Nanobody substitutions against a peroxiredoxin

This site poses a mixed chemical problem: a binder must satisfy exposed backbone groups and cover hydrophobic side chains while accommodating the charged residues among them. The target was a thioredoxin-dependent peroxiredoxin from Methanomassiliicoccales, and the binder was a nanobody.

Target sequence: MARFEIGDVAPDFTLPSTNGRDFNLYKELEKGPVMVNFYVGDFGINCYNYLVKFIERYGEMADAGIRLIGVNPDSADSHKKWKERLNAPFDFLFDEDKKVSTEYDAIVGPGHMISGFTNRELYLVGKDKRIRYIWRADVPKTLPDFDEVLEGAKKGLALQF

Starting nanobody: EVQLVESGGGLVQPGGSLRLSCAASGFTISSYSMSWVRQAPGKGLEWIGRIRKSGITKYNPSLQSLVTISRDNSKNTLYLQMNSLRAEDTATYYCARQSSYPSYYFAYWGQGTTVTVSS

This is the structural model for those sequences.
């Protein structure tokens, strides 16, 4: 299966959100770049550990003009409680049928204990709808590091796609 | 110091072919994923394709039939073969060294070489 690469056009999508409105990627990109964060599950200890760091330093990401959103197939009620648990300044999108996660090739494949769950993958999409930066785990135990992600994201946005 | 220097650009007739070169210094090209990217006048960058450390290539689907990426490891040089060139292929062509797993972005760039397709 072909995976997305830097410079590819990111597929559009519309998903319901914890802010009570639908999130449409291409409409939101008119406001600035969006980091789409596919993550394994609400209330997972590994998800909590790295997202707390992202939340603590979210001001730096926002200063770079980047809006973060979380995506996985957990329920609306789960995402609402998760956002409250984290005190997250960004929203979570309900991909309950895994359609968006599958289109982004973010579903963990066969041969892993969490096969069928969303992997840890971040896609920075620019205003031009092109992917500017990717962080992708090859095994779900690998966690994104904030400094690594922010540095790569800033370099990806410096490109004039 | 990492350096990438593109060459081989110039004026070519529609339907023609051209091979671009990217001479690398300061690193071994077979140790990194290498990409070709282009920018048409007044347009954004367009990713053309890449060659992985293993030698496996992948291309932008819209360009796949027109381009071939190869390398000569003994010369530390990356190549882009372009065929059936059209006016819309007029652009500055860059080679780029991609970063490594797990954080992907283009870490180093050359200065570019310009291709003009004109009748």
């Amino acid at each position: 299966m072909a995976r997305f690469e830097i410079g590819d056009v990111a597929p559009d999508f519309t998903l319901p959100s914890t802010n009570g409105r639908d999130f449409n990627l291409y409409k939101e990109l008119e406001k600035g770049p969006v980091m789409v964060n596919f993550y394994v599950g609400d209330f997972g200890i590994n998800c909590y550990n790295y997202l707390v760091k992202f939340i603590e330093r979210y001001g730096e990401m926002a200063d770079a003009g980047i809006r973060l959103i979380g995506v996985n197939p957990d329920s609306a009620d789960s995402h609402k409680k998760w956002k409250e648990r984290l005190n997250a300044p960004f929203d979570f999108l309900f991909d309950e049928d895994k359609k968006v996660s599958t289109e982004y090739d973010a579903i963990v494949g066969p041969g892993h204990m969490i096969s069928g769950f969303t992997n840890r993958e971040l896609y920075l999409v620019g205003k031009d709808k092109r992917i500017r930066y990717i962080w992708r785990a090859d095994v779900p135990k690998t966690l994104p590091d904030f400094d690594e992600v922010l540095e790569g994201a800033k370099k990806g946005l410096a490109l004039q796609f | 110091e990492v350096q990438l220097v593109e060459s081989g650009g110039g004026l070519v007739q529609p339907g023609g072919s051209l091979r671009l070169s990217c001479a690398a210094s300061g690193f071994t090209i077979s140790s990194y994923s290498m990409s070709w990217v282009r920018q048409a006048p007044g347009k954004g960058l367009e990713w053309i394709g890449r060659i992985r450390k293993s030698g496996i290539t992948k291309y932008n689907p819209s360009l796949q039939s027109l381009v071939t990426i190869s390398r000569d490891n003994s010369k530390n040089t990356l190549y882009l073969q372009m065929n059936s060139l059209r006016a819309e292929d007029t652009a500055t062509y860059y080679c780029a060294r991609q970063s490594s797993y797990p954080s992907y972005y283009f870490a180093y760039w050359g200065q570019g070489t310009t291709v003009t397709v004109s009748s």

Every structure and change in binding described here was predicted, not measured. Numbering is sequential along each chain, not by an antibody scheme, and residues belong to the binder unless marked as the target's.

At the start, CDR3 lay along the target strand containing I134, framework residues met the target's C-terminal tail, and CDR2 reached its N-terminal region. Each variant was made from, and compared with, the best design so far, called the incumbent.

1. The takeaway for F106V was that predicted binding deteriorated sharply. F106 in CDR3 had rested against target I6, L159 and F161, whereas the variant could not be docked reliably. Valine was probably too short to fill this hydrophobic space.

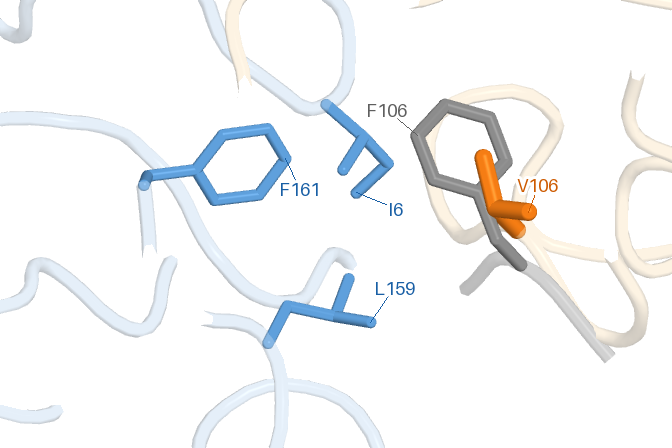
F106V on the earlier pose, with the old side chain gray, the new one orange, and target I6, L159 and F161 blue. Here and below, any dashes link polar atoms that lie close in one sampled model; only those that persist from model to model count as bonds in the text.

2. The sequence containing K58R, Y101L and Y105N was predicted to bind far more loosely. K58 had hydrogen-bonded to the backbone of target R3, and Y101 to target T142 and the D138 backbone. Y105 had covered target Y133, G152 and K155. No dependable complex emerged, and the three effects could not be separated.

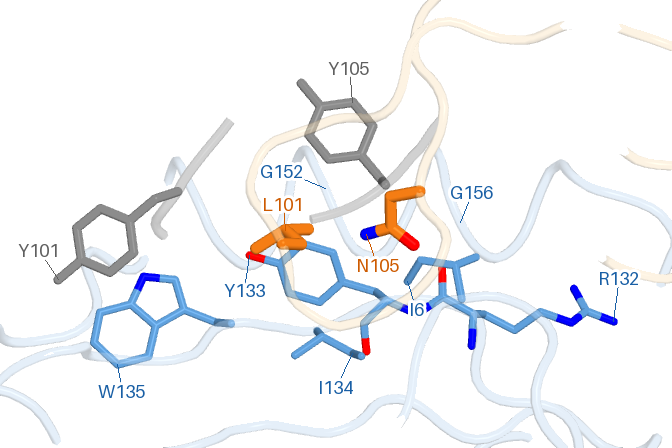
Y105N and Y101L on the earlier pose, with target Y133, W135 and G152.

3. P102N: essentially no change in predicted binding. Both residues touched target W135 and paired with the backbone of target R136. Asparagine added hydrogen bonds to that backbone and to target D138, but lost contact with target E148 as the nanobody shifted. Gains and losses may have cancelled, and the start remained the incumbent.

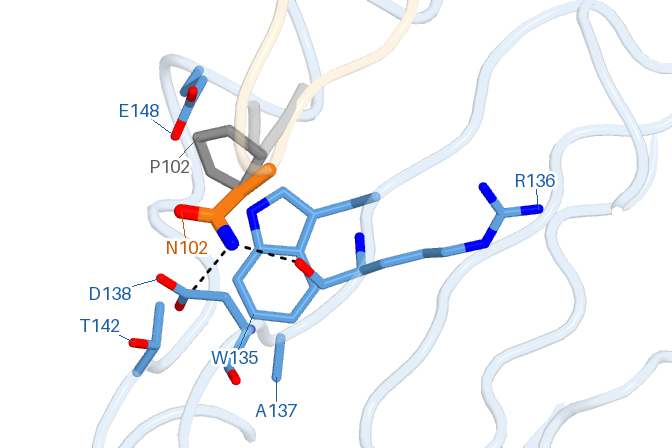
P102N beside target W135, R136, D138 and E148.

4. For S54D, the takeaway was that computed binding improved. Neither residue at this CDR2 position made a lasting target contact, so no direct interaction explained the gain. The nanobody shifted, bringing framework V37 against target L159 and W47 against target Q160 and F161, while some packing elsewhere was lost. This variant became the incumbent.

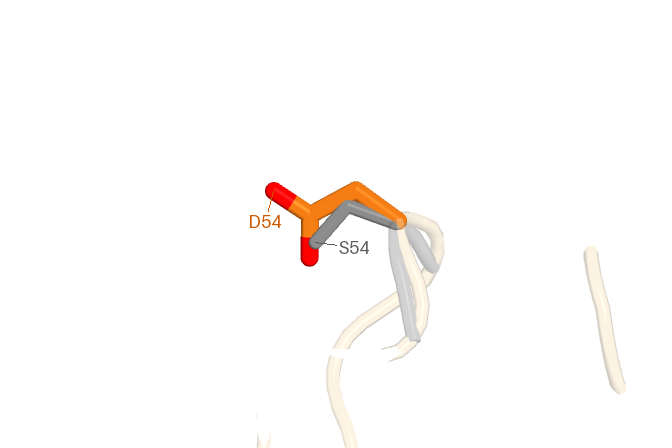
S54D with the old binder laid onto the new pose and no target residue close enough to draw.

5. The sequence carrying R50K, Y104I and Y105I bound much more loosely in the prediction. R50 had formed a salt bridge with target E5, Y104 had paired with the backbone of target I134, and Y105 had spanned strand and helix. Removing both rings may have undermined CDR3, but there was no reliable binding geometry to inspect.

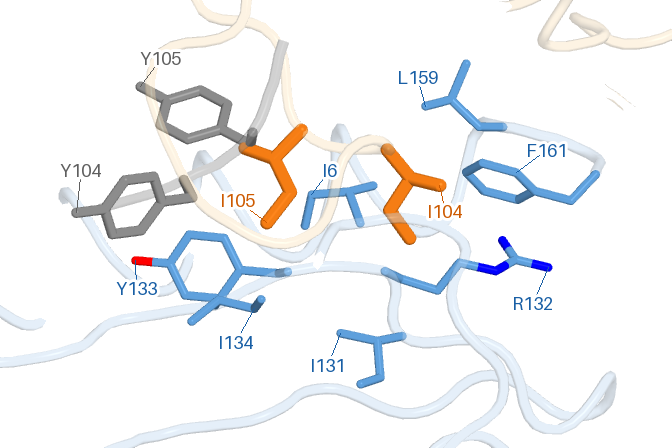
Y104I and Y105I on the earlier pose, with target I6, Y133 and I134.

6. R50N, P102N and F106L: a better predicted binder. N50 gave up the salt bridge to target E5, against which R52 now packed. N102 added hydrogen bonds to target D138 and the R136 backbone, L106 kept contact with target L159, and Y101 lost most of its contacts. No single substitution could take the credit, and all three joined S54D in the incumbent.

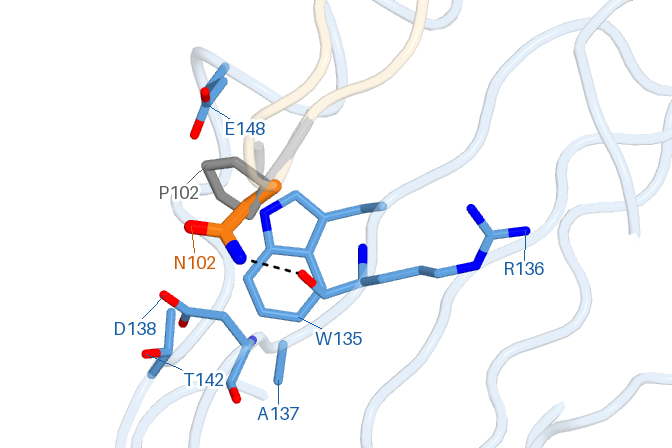
P102N with target W135, R136 and D138.

7. The takeaway for Q98F was a steep fall in predicted binding. Q98 in CDR3 had touched target I6 and hydrogen-bonded to its backbone. Phenylalanine kept the packing, but its side chain could not supply that bond. Extra contacts from Y104 and Y105 apparently did not compensate.

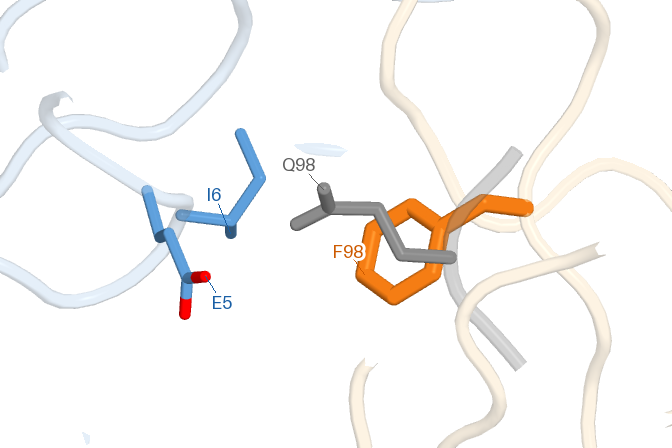
Q98F beside target E5 and I6.

8. With N50R, R52D and Y105R, the sequence was expected to bind far more loosely. N50 had only grazed the target, but R52 had formed salt bridges with target E5 and D8. Aspartate might have repelled those acids, and arginine might have fitted poorly where Y105 met target K155. Without a trustworthy complex, both explanations remained tentative.

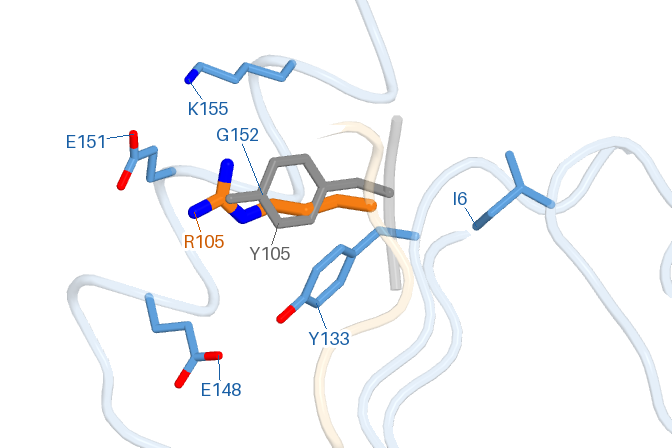
Y105R with target Y133, G152 and K155.

9. Y104V: about the same predicted binding. Valine preserved the backbone hydrogen bond and packing with target I134, and traded contact with target R136 for target I6. Backbone pairing therefore seemed to matter more here than the ring. The incumbent kept Y104.

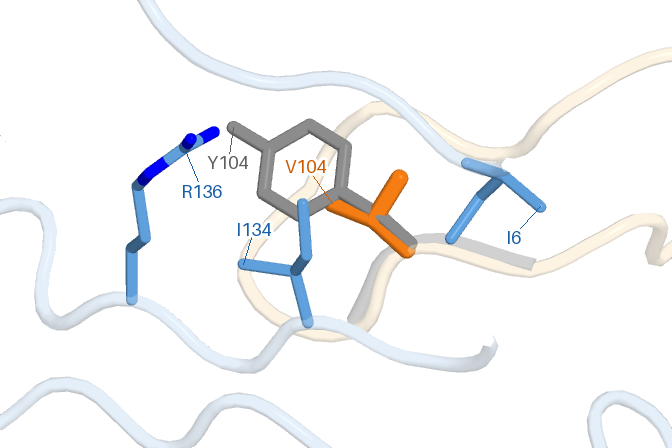
Y104V beside target I6, I134 and R136.

10. For N102W, the takeaway was that modelled binding deteriorated. Tryptophan kept the backbone pairing with target R136 and lay against target W135, D138 and T142, but lost asparagine's additional hydrogen bonds. Its bulk may have suited this partly polar spot less well than a compact residue.

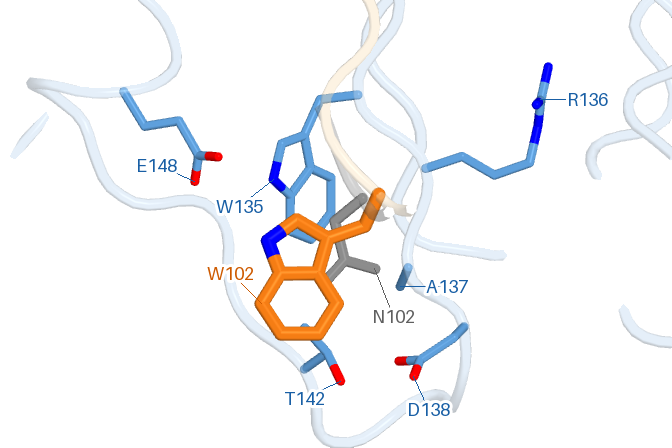
N102W with target W135, R136, D138 and T142.

11. The sequence containing S31L, N102G and Y105G was computed to bind much more loosely, with no convincing placement on the target. S31 in CDR1 had made no stable contact, so the likelier causes were the glycines, which removed interacting side chains and may have made CDR3 too flexible.

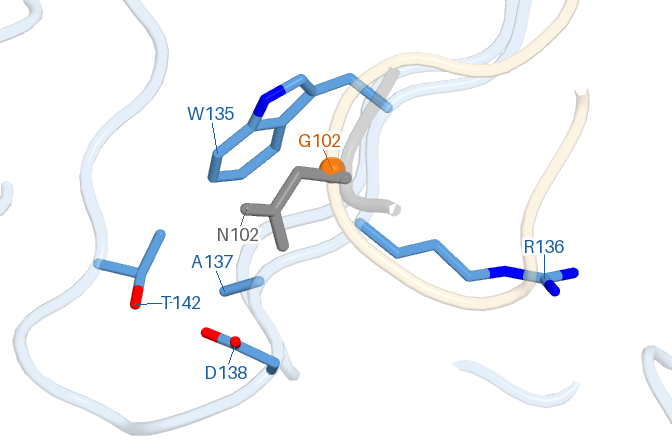
N102G beside target W135, R136 and D138.

12. S103T: a far worse predicted binder. Serine had hydrogen-bonded to target Y133 and nestled against target Y133 and E148. Threonine kept only the packing with target Y133, and neighbouring N102 lost its contacts with target W135 and D138. Although N50 gained a hydrogen bond to target E5, the extra methyl group apparently disrupted a close fit.

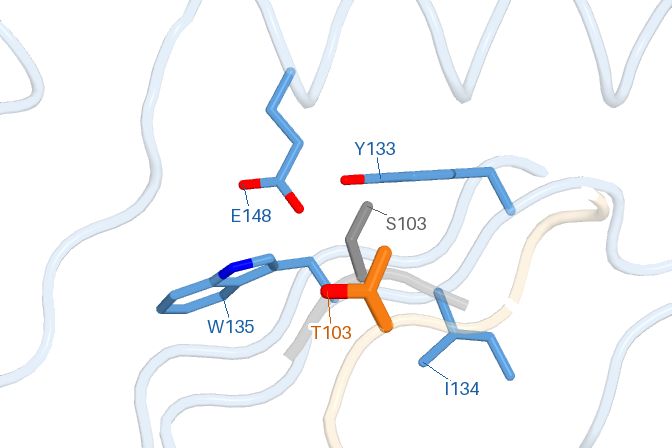
S103T among target Y133, W135 and E148.

13. The takeaway for S103M was that predicted binding deteriorated severely. Methionine removed the hydroxyl and added length where serine had met target Y133 and E148, and no credible arrangement resulted. Together with threonine, it suggested that there was little spare room here.

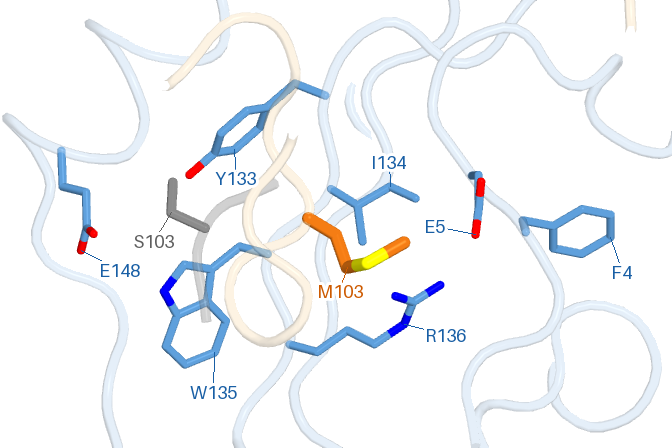
S103M on the earlier pose, with target Y133, W135 and E148.

14. The sequence bearing S31E, N102G and Y105G was predicted to bind far more loosely and could not be positioned with confidence. Glutamate and leucine at position 31 thus accompanied the same result, pointing again to the shared glycines without distinguishing between them.

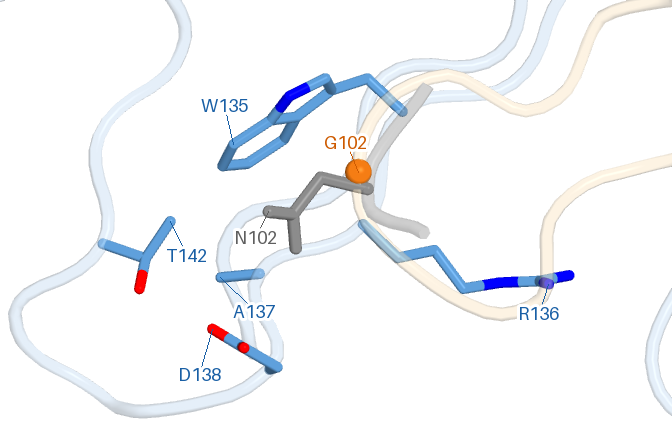
N102G with target R136, D138 and T142.

15. Y101G: a better binder in the prediction. By this stage Y101 only brushed target D138, and glycine made no persistent contact. However, S103 gained a hydrogen bond to target E148, and Y104 reached target I6. Removing an underused ring may have let the loop settle, and the substitution entered the incumbent.

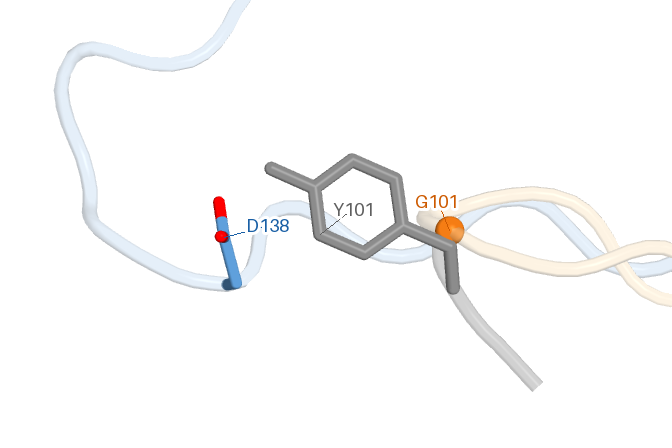
Y101G near target D138.

16. The sequence containing N102S, Y105G and L106F was expected to bind much more loosely, and its placement was uncertain. It shortened the side chain bonded to target D138, removed the ring over target G152 and enlarged the residue touching target L159. Earlier incumbents had accommodated F106, making the other two substitutions likelier causes.

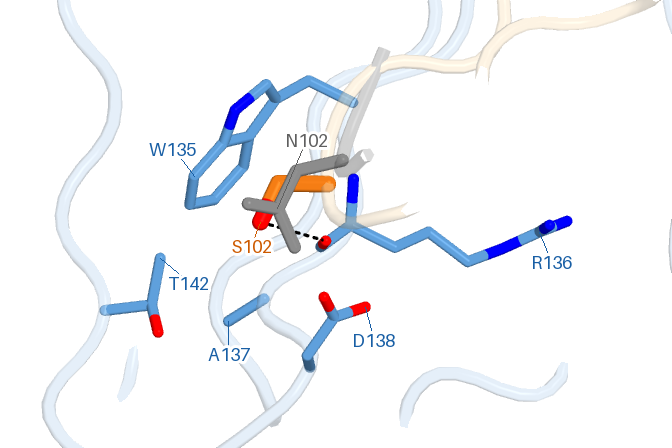
N102S beside target W135, R136 and D138.

The best design overall was variant 15, carrying R50N, S54D, Y101G, P102N and F106L. It was predicted to bind far better than the start, with a confidently modelled interface.

Final nanobody: EVQLVESGGGLVQPGGSLRLSCAASGFTISSYSMSWVRQAPGKGLEWIGNIRKDGITKYNPSLQSLVTISRDNSKNTLYLQMNSLRAEDTATYYCARQSSGNSYYLAYWGQGTTVTVSS

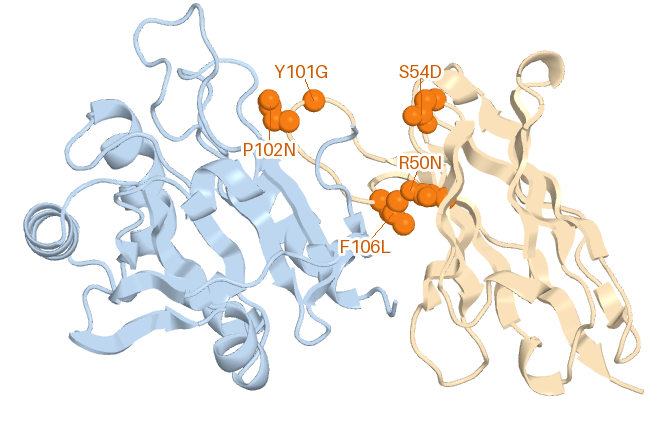
The final complex, with the target pale blue, the binder pale orange, and side chains that differ from the start as orange spheres.

For this target, the predictions favored a CDR3 whose backbone paired with target R136 and I134 through positions 102 and 104. Asparagine or proline served at 102, and tyrosine or valine at 104. Between them, serine at 103 fitted against target Y133 and E148, where both larger replacements fared badly. Y105 appeared worth keeping over the target helix: every variant lacking it fell far behind, although it was never changed alone.

Around that core, the predictions favored leucine or phenylalanine at 106, with framework V37, L45, W47 and W109 holding the target's largely hydrophobic tail. They also favored glutamine at 98 for the backbone of target I6 and, less certainly, a positive R52 facing target E5. Aspartate at 54 and glycine at 101 helped without steady contacts of their own. The choices to avoid were valine at 106, phenylalanine at 98, tryptophan at 102, added bulk at 103, and stripping several contacting side chains from CDR3 at once.